# Mutating a nanobody against a Haliotis helix-domain protein

Our target is the coiled-coil-helix-coiled-coil-helix domain-containing protein 7-like from Haliotis.

Target sequence: MASTNGRAINEEERQNKINRSTRQASSDKNPCMTEQQMSYKCLDDNGYDREKCSMCFQNYRNCREFWSRIMTDRKRKGILPVLPAVEDREKVRAEYSHILGW

Starting nanobody, numbered sequentially: QVQLVESGGGLVQSGDSLRLSCTASGRTSSIIQNGWYRQAPGKRRELVADITRGGRTRYADSVKGRFTISRDNTKDTVYLQMNSLKPEDTAVYYCNALDRSNMMEYWGKGTQVTVSS

A model of the two together, with the target as the first chain:
């Protein structure tokens, strides 16, 4: 019985697919997921000492404000989906960063 | 989105006890930490105690052993039991809350505690 490489490859591939699917589902609803998780990690790492985490909190709020403005503009223009799909977000971010920088 | 109202402040004598209450209203389901801070005239606002949603507490060294923070999740109310009060505890006491949904801190208007000798 010498198929352990095939079984190991299949199990690793199956686990990677599960991990991608889980991460993607979480990201679909929250374009600031990374920033949110960084804020929670900072709190956990520092015993919920908020003063040590103010930069993380501001980063998260900035991210939320940025995407809130984008979603408001898209809703006003009738563009769907109002929150861009994950695969479109880098392009939309670049476009709105240029415009909002005005 | 969250409003906080303190109550229970007042004038007491050294050695007395006092219990402050802070009731939250609005979108309270995302609150993950509550705290009590105080500010005496001419001094910076300082942390007195805080409590996480899971019940972990922290206390300033100056109040440890005398003050107890607690939370009643069913009433969205946080308490500060202050025992063995000293004139040095005289300050305006503020409650606050950290909301995980937006990482915003919300503050009450404060309640005066005055401890006479």
């Amino acid at each position: 019985m010498a198929s352990t490489n095939g079984r190991a490859i299949n199990e690793e591939e199956r686990q990677n697919k599960i991990n991608r699917s889980t991460r993607q589902a979480s990201s679909d609803k929250n374009p600031c997921m990374t920033e949110q998780q960084m804020s929670y990690k900072c709190l956990d790492d520092n015993g919920y000492d908020r003063e040590k985490c103010s930069m993380c909190f501001q980063n998260y709020r900035n991210c939320r404000e940025f995407w809130s403005r984008i979603m408001t503009d898209r809703k006003r223009k009738g563009i769907l989906p109002v929150l861009p799909a994950v695969e479109d977000r880098e392009k939309v971010r670049a476009e709105y960063s240029h415009i909002l920088g005005w | 989105q969250v409003q906080l109202v303190e109550s229970g402040g007042g004038l007491v004598q050294s050695g007395d006890s006092l219990r402050l209450s802070c009731t939250a209203s609005g979108r309270t389901s995302s609150i993950i930490q509550n705290g009590w801070y105080r500010q005496a005239p001419g001094k910076r606002r300082e942390l007195v105690a805080d409590i996480t949603r899971g019940g972990r507490t922290r206390y300033a060294d100056s109040v440890k052993g005398r003050f107890t923070i607690s939370r009643d999740n069913t009433k969205d109310t946080v308490y500060l039991q202050m025992n063995s009060l000293k004139p040095e505890d005289t300050a305006v006491y503020y409650c606050n809350a950290l909301d995980r949904s937006n990482m915003m801190e919300y503050w009450g208007k404060g309640t005066q505690v005055t401890v006479s000798s």

Every structure and binding change here is a computational prediction rather than an observation.

## I32V, R100S and S101G

On the nanobody, I32 in CDR1 grazes target L43 and Y48. In CDR3, R100 packs against and hydrogen-bonds to target Y40, while the S101 backbone bonds to target Y60 and R64.

Predicted affinity falls, so the start remains the parent sequence. V32 touches only lightly, and S100 and G101 preserve the old interactions, so the contacts don't explain the loss.

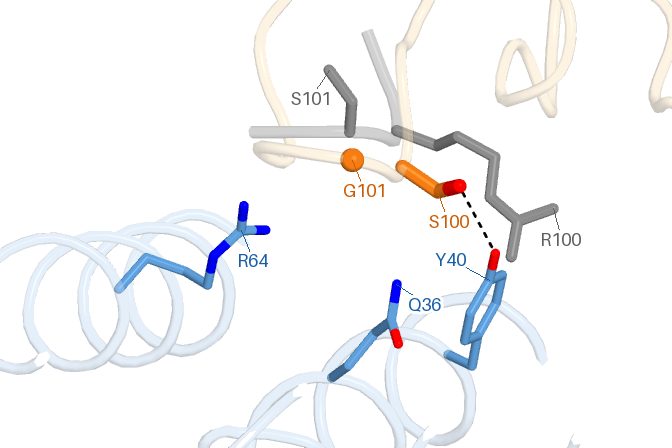
R100S and S101G near target Q36, Y40 and R64, with old side chains gray, new ones orange and target residues blue. Throughout, dashed lines are the polar contacts of just the one model drawn; the text counts only contacts that most of the models share.

## N34S, S101Q and M103F

N34 brushes target R50, and S101 makes those backbone bonds. M103 in CDR3 rests against target S39, Y40, F57 and Y60, its backbone bonding to R61.

Predicted binding is improved, and this mutant becomes the parent sequence. F103 keeps methionine's contacts and adds target Q36 and L43. S34 has no steady contact, and Q101 retains only the R64 bond. A phenyl ring plausibly suits this aromatic patch, though we can't separate the three mutations.

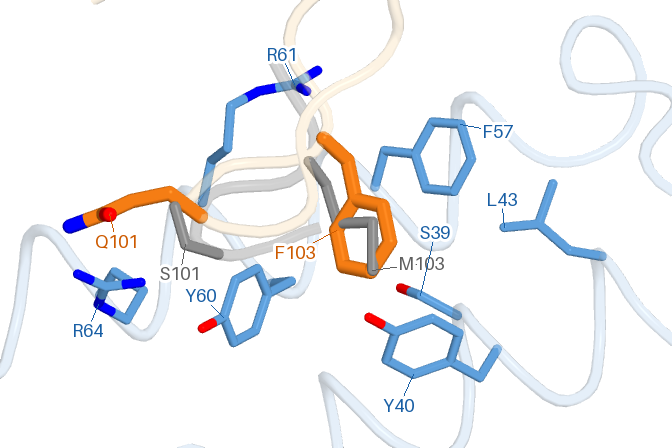
M103F and S101Q with target Y40, F57, Y60 and R64.

## I32M, L98N and F103Y

I32 lies lightly against the target, L98 in CDR3 packs against target R50 and F57, and F103 occupies the aromatic patch.

Predicted affinity falls sharply, and no reliable complex emerges. Both CDR3 mutations bring polar groups to largely nonpolar contacts, which may be costly.

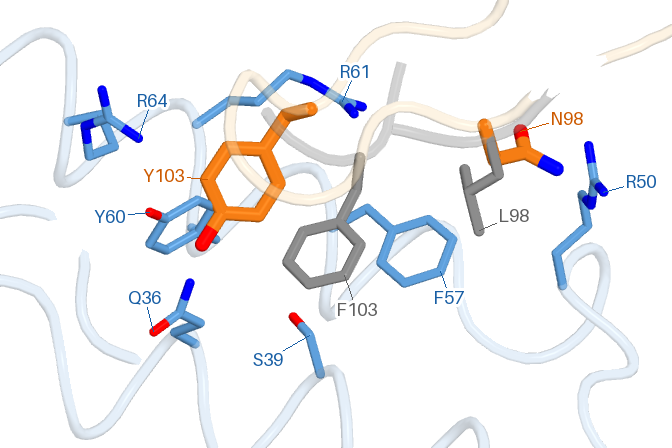
F103Y and L98N overlaid on the parent's pose, near target R50, F57 and Y60.

## L98K, N102Q and E105Q

All three sit in CDR3. L98 touches target R50 and F57, N102 packs and backbone-bonds against target R61, and E105 forms a salt bridge with R50.

Predicted binding is greatly reduced, with no dependable pose. Adding a positive charge and removing a negative one beside an arginine is a likely problem.

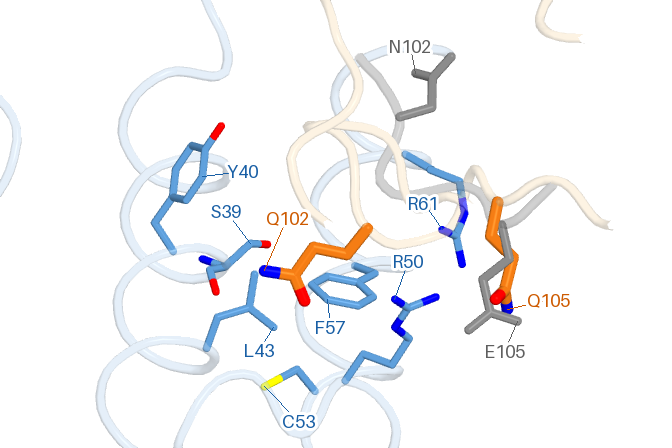
N102Q and E105Q overlaid on the parent's pose, near target R50, F57 and R61.

## S30D, T52S and M104D

S30 in CDR1 makes no lasting contact. T52 in CDR2 leans on target Y48, and M104 in CDR3 on target R61.

Predicted affinity rises, and we carry all three forward. D30 stays clear of the target, S52 still meets Y48, and D104 forms a salt bridge with R61. That charge pair is the likeliest contributor, although it isn't tested alone.

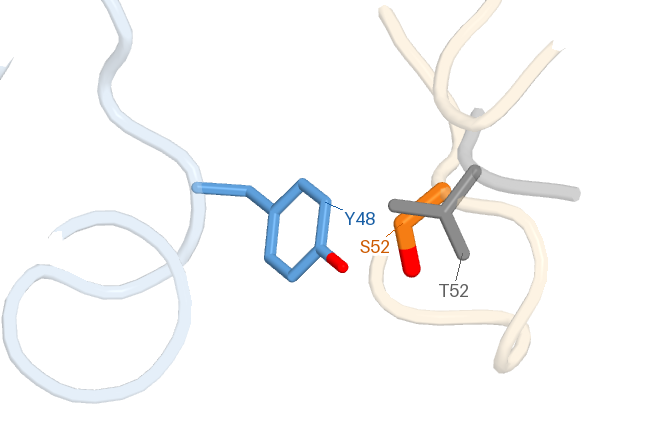
T52S beside target Y48.

## T57I and N102L

T57 in CDR2 has no steady partner. N102 hydrogen-bonds to target R64 and, through its backbone, to R61.

Predicted binding is improved, making this the parent sequence. I57 also lacks a partner. L102 keeps the backbone bond and packs against R64, while nanobody L98 loses its R50 contact. Arginine has a hydrocarbon stalk that leucine may cover well, but I57 could contribute indirectly.

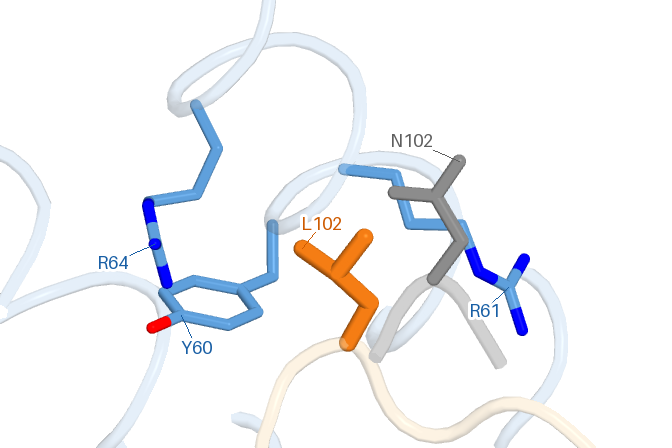
N102L with target Y60, R61 and R64.

## L98K and R100H

L98 now rests on target F57, and R100 only skims target Q36 and Y40.

Predicted affinity falls steeply, and the model cannot place the nanobody with confidence. Lysine may be unwelcome between F57 and the positive R50, though histidine could share the blame.

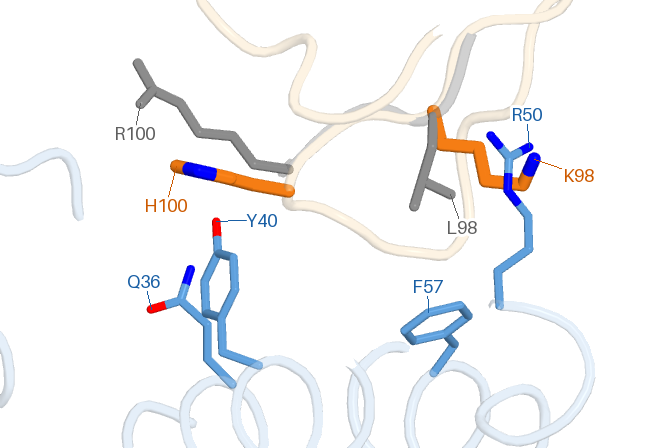
R100H and L98K overlaid on the parent's pose, near target Q36, Y40, R50 and F57.

## L98V, R100K and L102I

These look conservative. L98 contacts target F57, R100 brushes Q36 and Y40, and L102 meets R61 and R64.

Predicted binding is much reduced, again without a trustworthy pose. Valine and isoleucine branch next to the backbone, so shape may matter here as well as hydrophobicity.

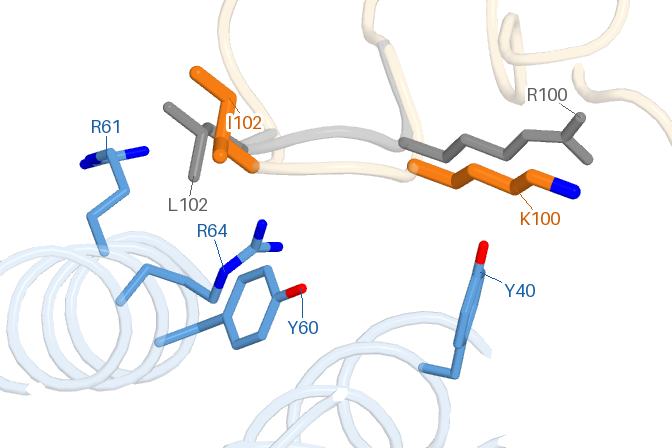
L102I and R100K near target Y40, Y60, R61 and R64.

## I32L, Q33R and N96S

I32 grazes target Y40, L43 and Y48. Its neighbor Q33 packs on Y48 and hydrogen-bonds to both the Y48 backbone and R50. N96 in CDR3 also bonds to R50.

Predicted affinity falls a long way. The pose shifts, with L32 packing on Y40 and S96 still bonding to R50. R33 holds Y48 but loses R50, perhaps through charge repulsion, and nanobody Q101 loses its bond to target R64.

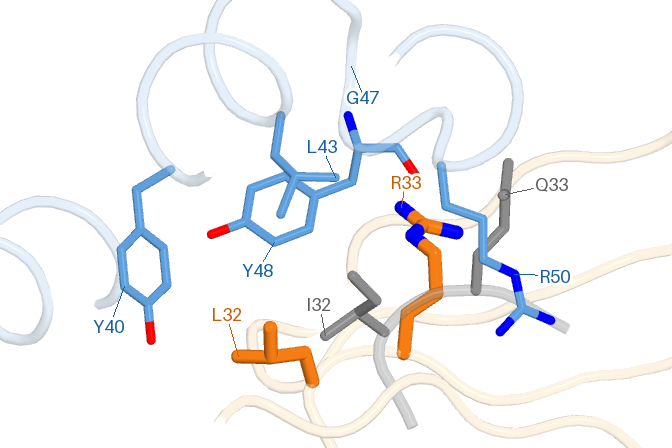
Q33R and I32L with target Y40, Y48 and R50.

## I32Y and Q33E

Again we change the lightly touching I32 and also Q33, which links target Y48 and R50.

Predicted binding is severely reduced, and no convincing pose forms. Glutamate might seem a good partner for R50, but it lacks the amide hydrogens that probably serve the Y48 backbone. Tyrosine may also be too bulky.

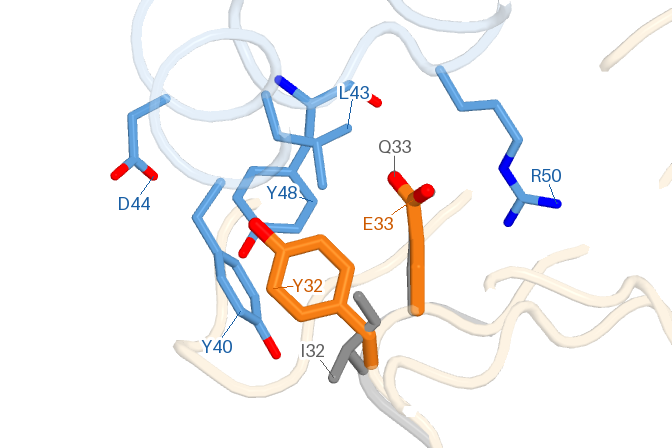
Q33E and I32Y overlaid on the parent's pose, near target Y40, L43, Y48 and R50.

## R58Y and F103N

R58 in CDR2 forms a salt bridge with target D49. F103 spans target Q36, S39, Y40, F57 and Y60.

Predicted affinity falls heavily, leaving the binding position uncertain. Losing either the charge pair or the large nonpolar ring could account for it.

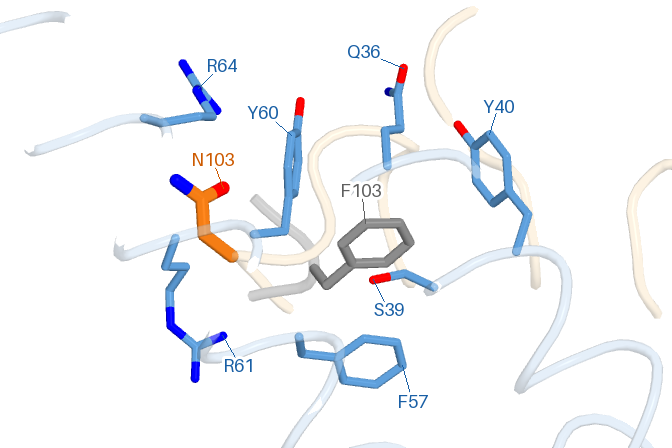
F103N among target Q36, S39, Y40, F57 and Y60.

## R100Y and L102Y

R100 skims target Q36 and Y40, while L102 packs on target R64 and backbone-bonds to R61.

Predicted binding is strongly reduced. Yet Y102 keeps those contacts and adds packing on R61, and Y100 still touches lightly. The contacts offer no explanation: touching more need not mean fitting better.

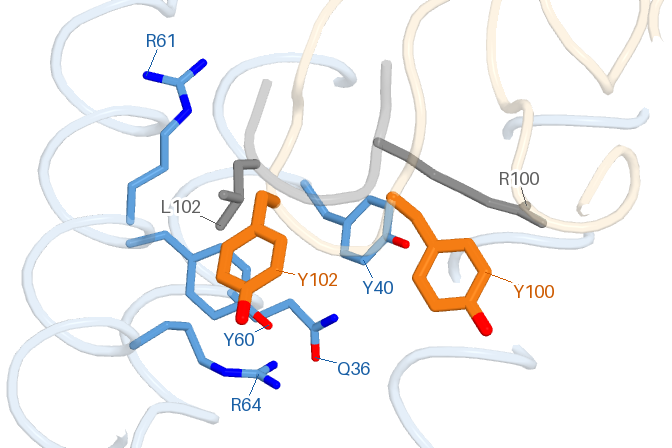
L102Y and R100Y near target Y40, Y60, R61 and R64.

## S52P, L98V and D104R

S52 sits against target Y48, L98 against F57, and D104 pairs with R61.

Here predicted affinity falls substantially. P52 still meets Y48, but V98 trades F57 for R50, and R104 hardly reaches R61. Nanobody Q33 and Q101 each lose a hydrogen bond too. Turning a salt bridge into two like charges probably contributes.

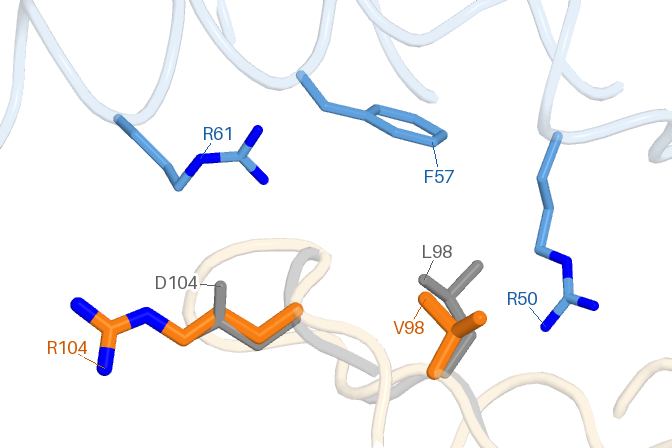
L98V and D104R with target R50, F57 and R61.

## N96L and L102T

N96 hydrogen-bonds to target R50, and L102 engages target R61 and R64.

Predicted binding is reduced. L96 packs on R50 without bonding, and T102 retains only the R64 packing. Nanobody Q33 loses its R50 bond, though Y37 gains one, and Q101 and F103 lose their backbone bonds. That thinner network likely explains the decline.

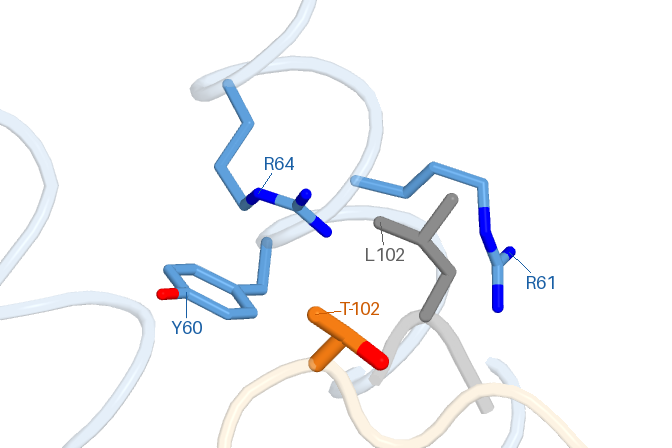
L102T beside target Y60, R61 and R64.

## Q33R and E105P

Both residues hold target R50, Q33 by a hydrogen bond and E105 by a salt bridge. Q33 also grips target Y48.

Predicted affinity falls drastically, with no credible pose. Presumably R50 loses two partners and gains a positive neighbor, while proline may distort CDR3.

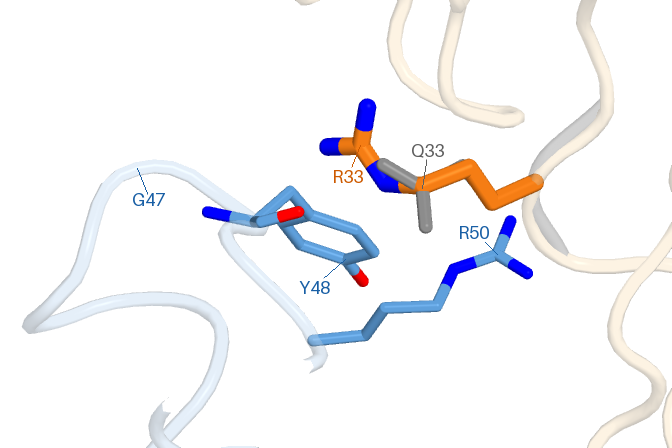
Q33R overlaid on the parent's pose, near target G47, Y48 and R50.

## A97S, L102P and D104E

A97 in CDR3 brushes target R50, L102 meets R61 and R64, and D104 pairs with R61.

Predicted binding is greatly reduced. S97 changes little, and P102 packs on target Y60, R61 and R64, but E104 makes no salt bridge. Glutamate's extra length, or a loop reshaped by proline, may misplace the charge.

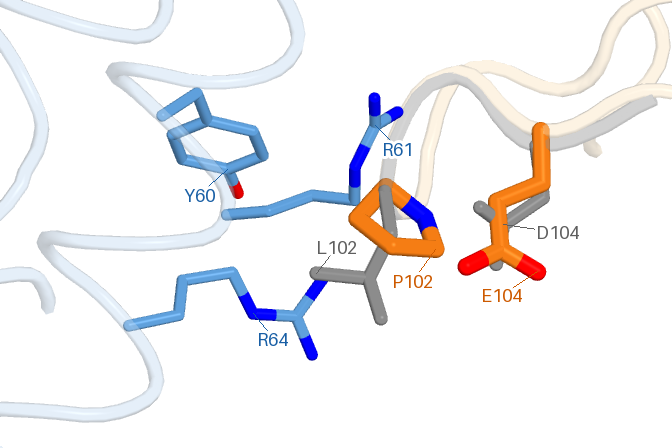
L102P and D104E with target Y60, R61 and R64.

## What this target wants

The best design is the parent sequence reached with T57I and N102L, carrying S30D, N34S, T52S, T57I, S101Q, N102L, M103F and M104D. Its predicted binding is greatly improved over the start, and its modelled interface is confident.

Final sequence: QVQLVESGGGLVQSGDSLRLSCTASGRTSDIIQSGWYRQAPGKRRELVADISRGGRIRYADSVKGRFTISRDNTKDTVYLQMNSLKPEDTAVYYCNALDRQLFDEYWGKGTQVTVSS

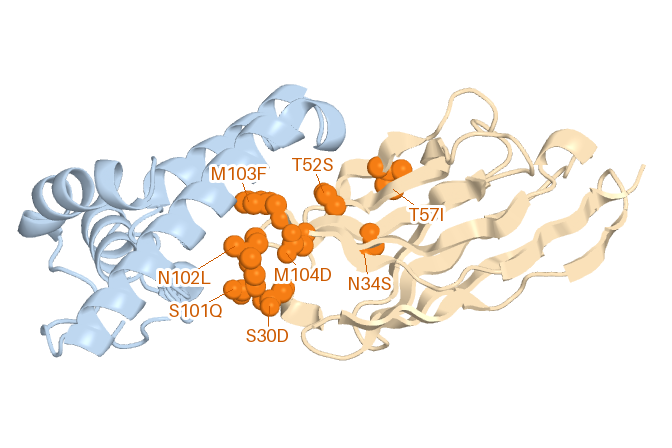
The whole final complex, with the target pale blue, the nanobody pale orange and side chains that differ from the start as orange spheres.

Every mutant combines mutations, so preferences at single positions are inferences. Against the target's helices, the predictions favor nonpolar CDR3 side chains: F103 in the patch around Y40, F57 and Y60, L98 on F57, and L102 along R64. The backbone of nanobody residues 101 to 103 bonds to target R61 and R64.

They also favor matched polar partners: D104 for target R61, and E105, N96 and Q33 for target R50. At the target's loop, nanobody Q33 and S52 meet Y48, R56 rests on G47, and R58 pairs with D49.

The predictions argue against positive charges at nanobody positions 33, 98 and 104, polar replacements at 98 and 103, and removing the charge at 105. Even close substitutes, such as V98, I102 and E104, appear only in mutants with much lower predicted affinity.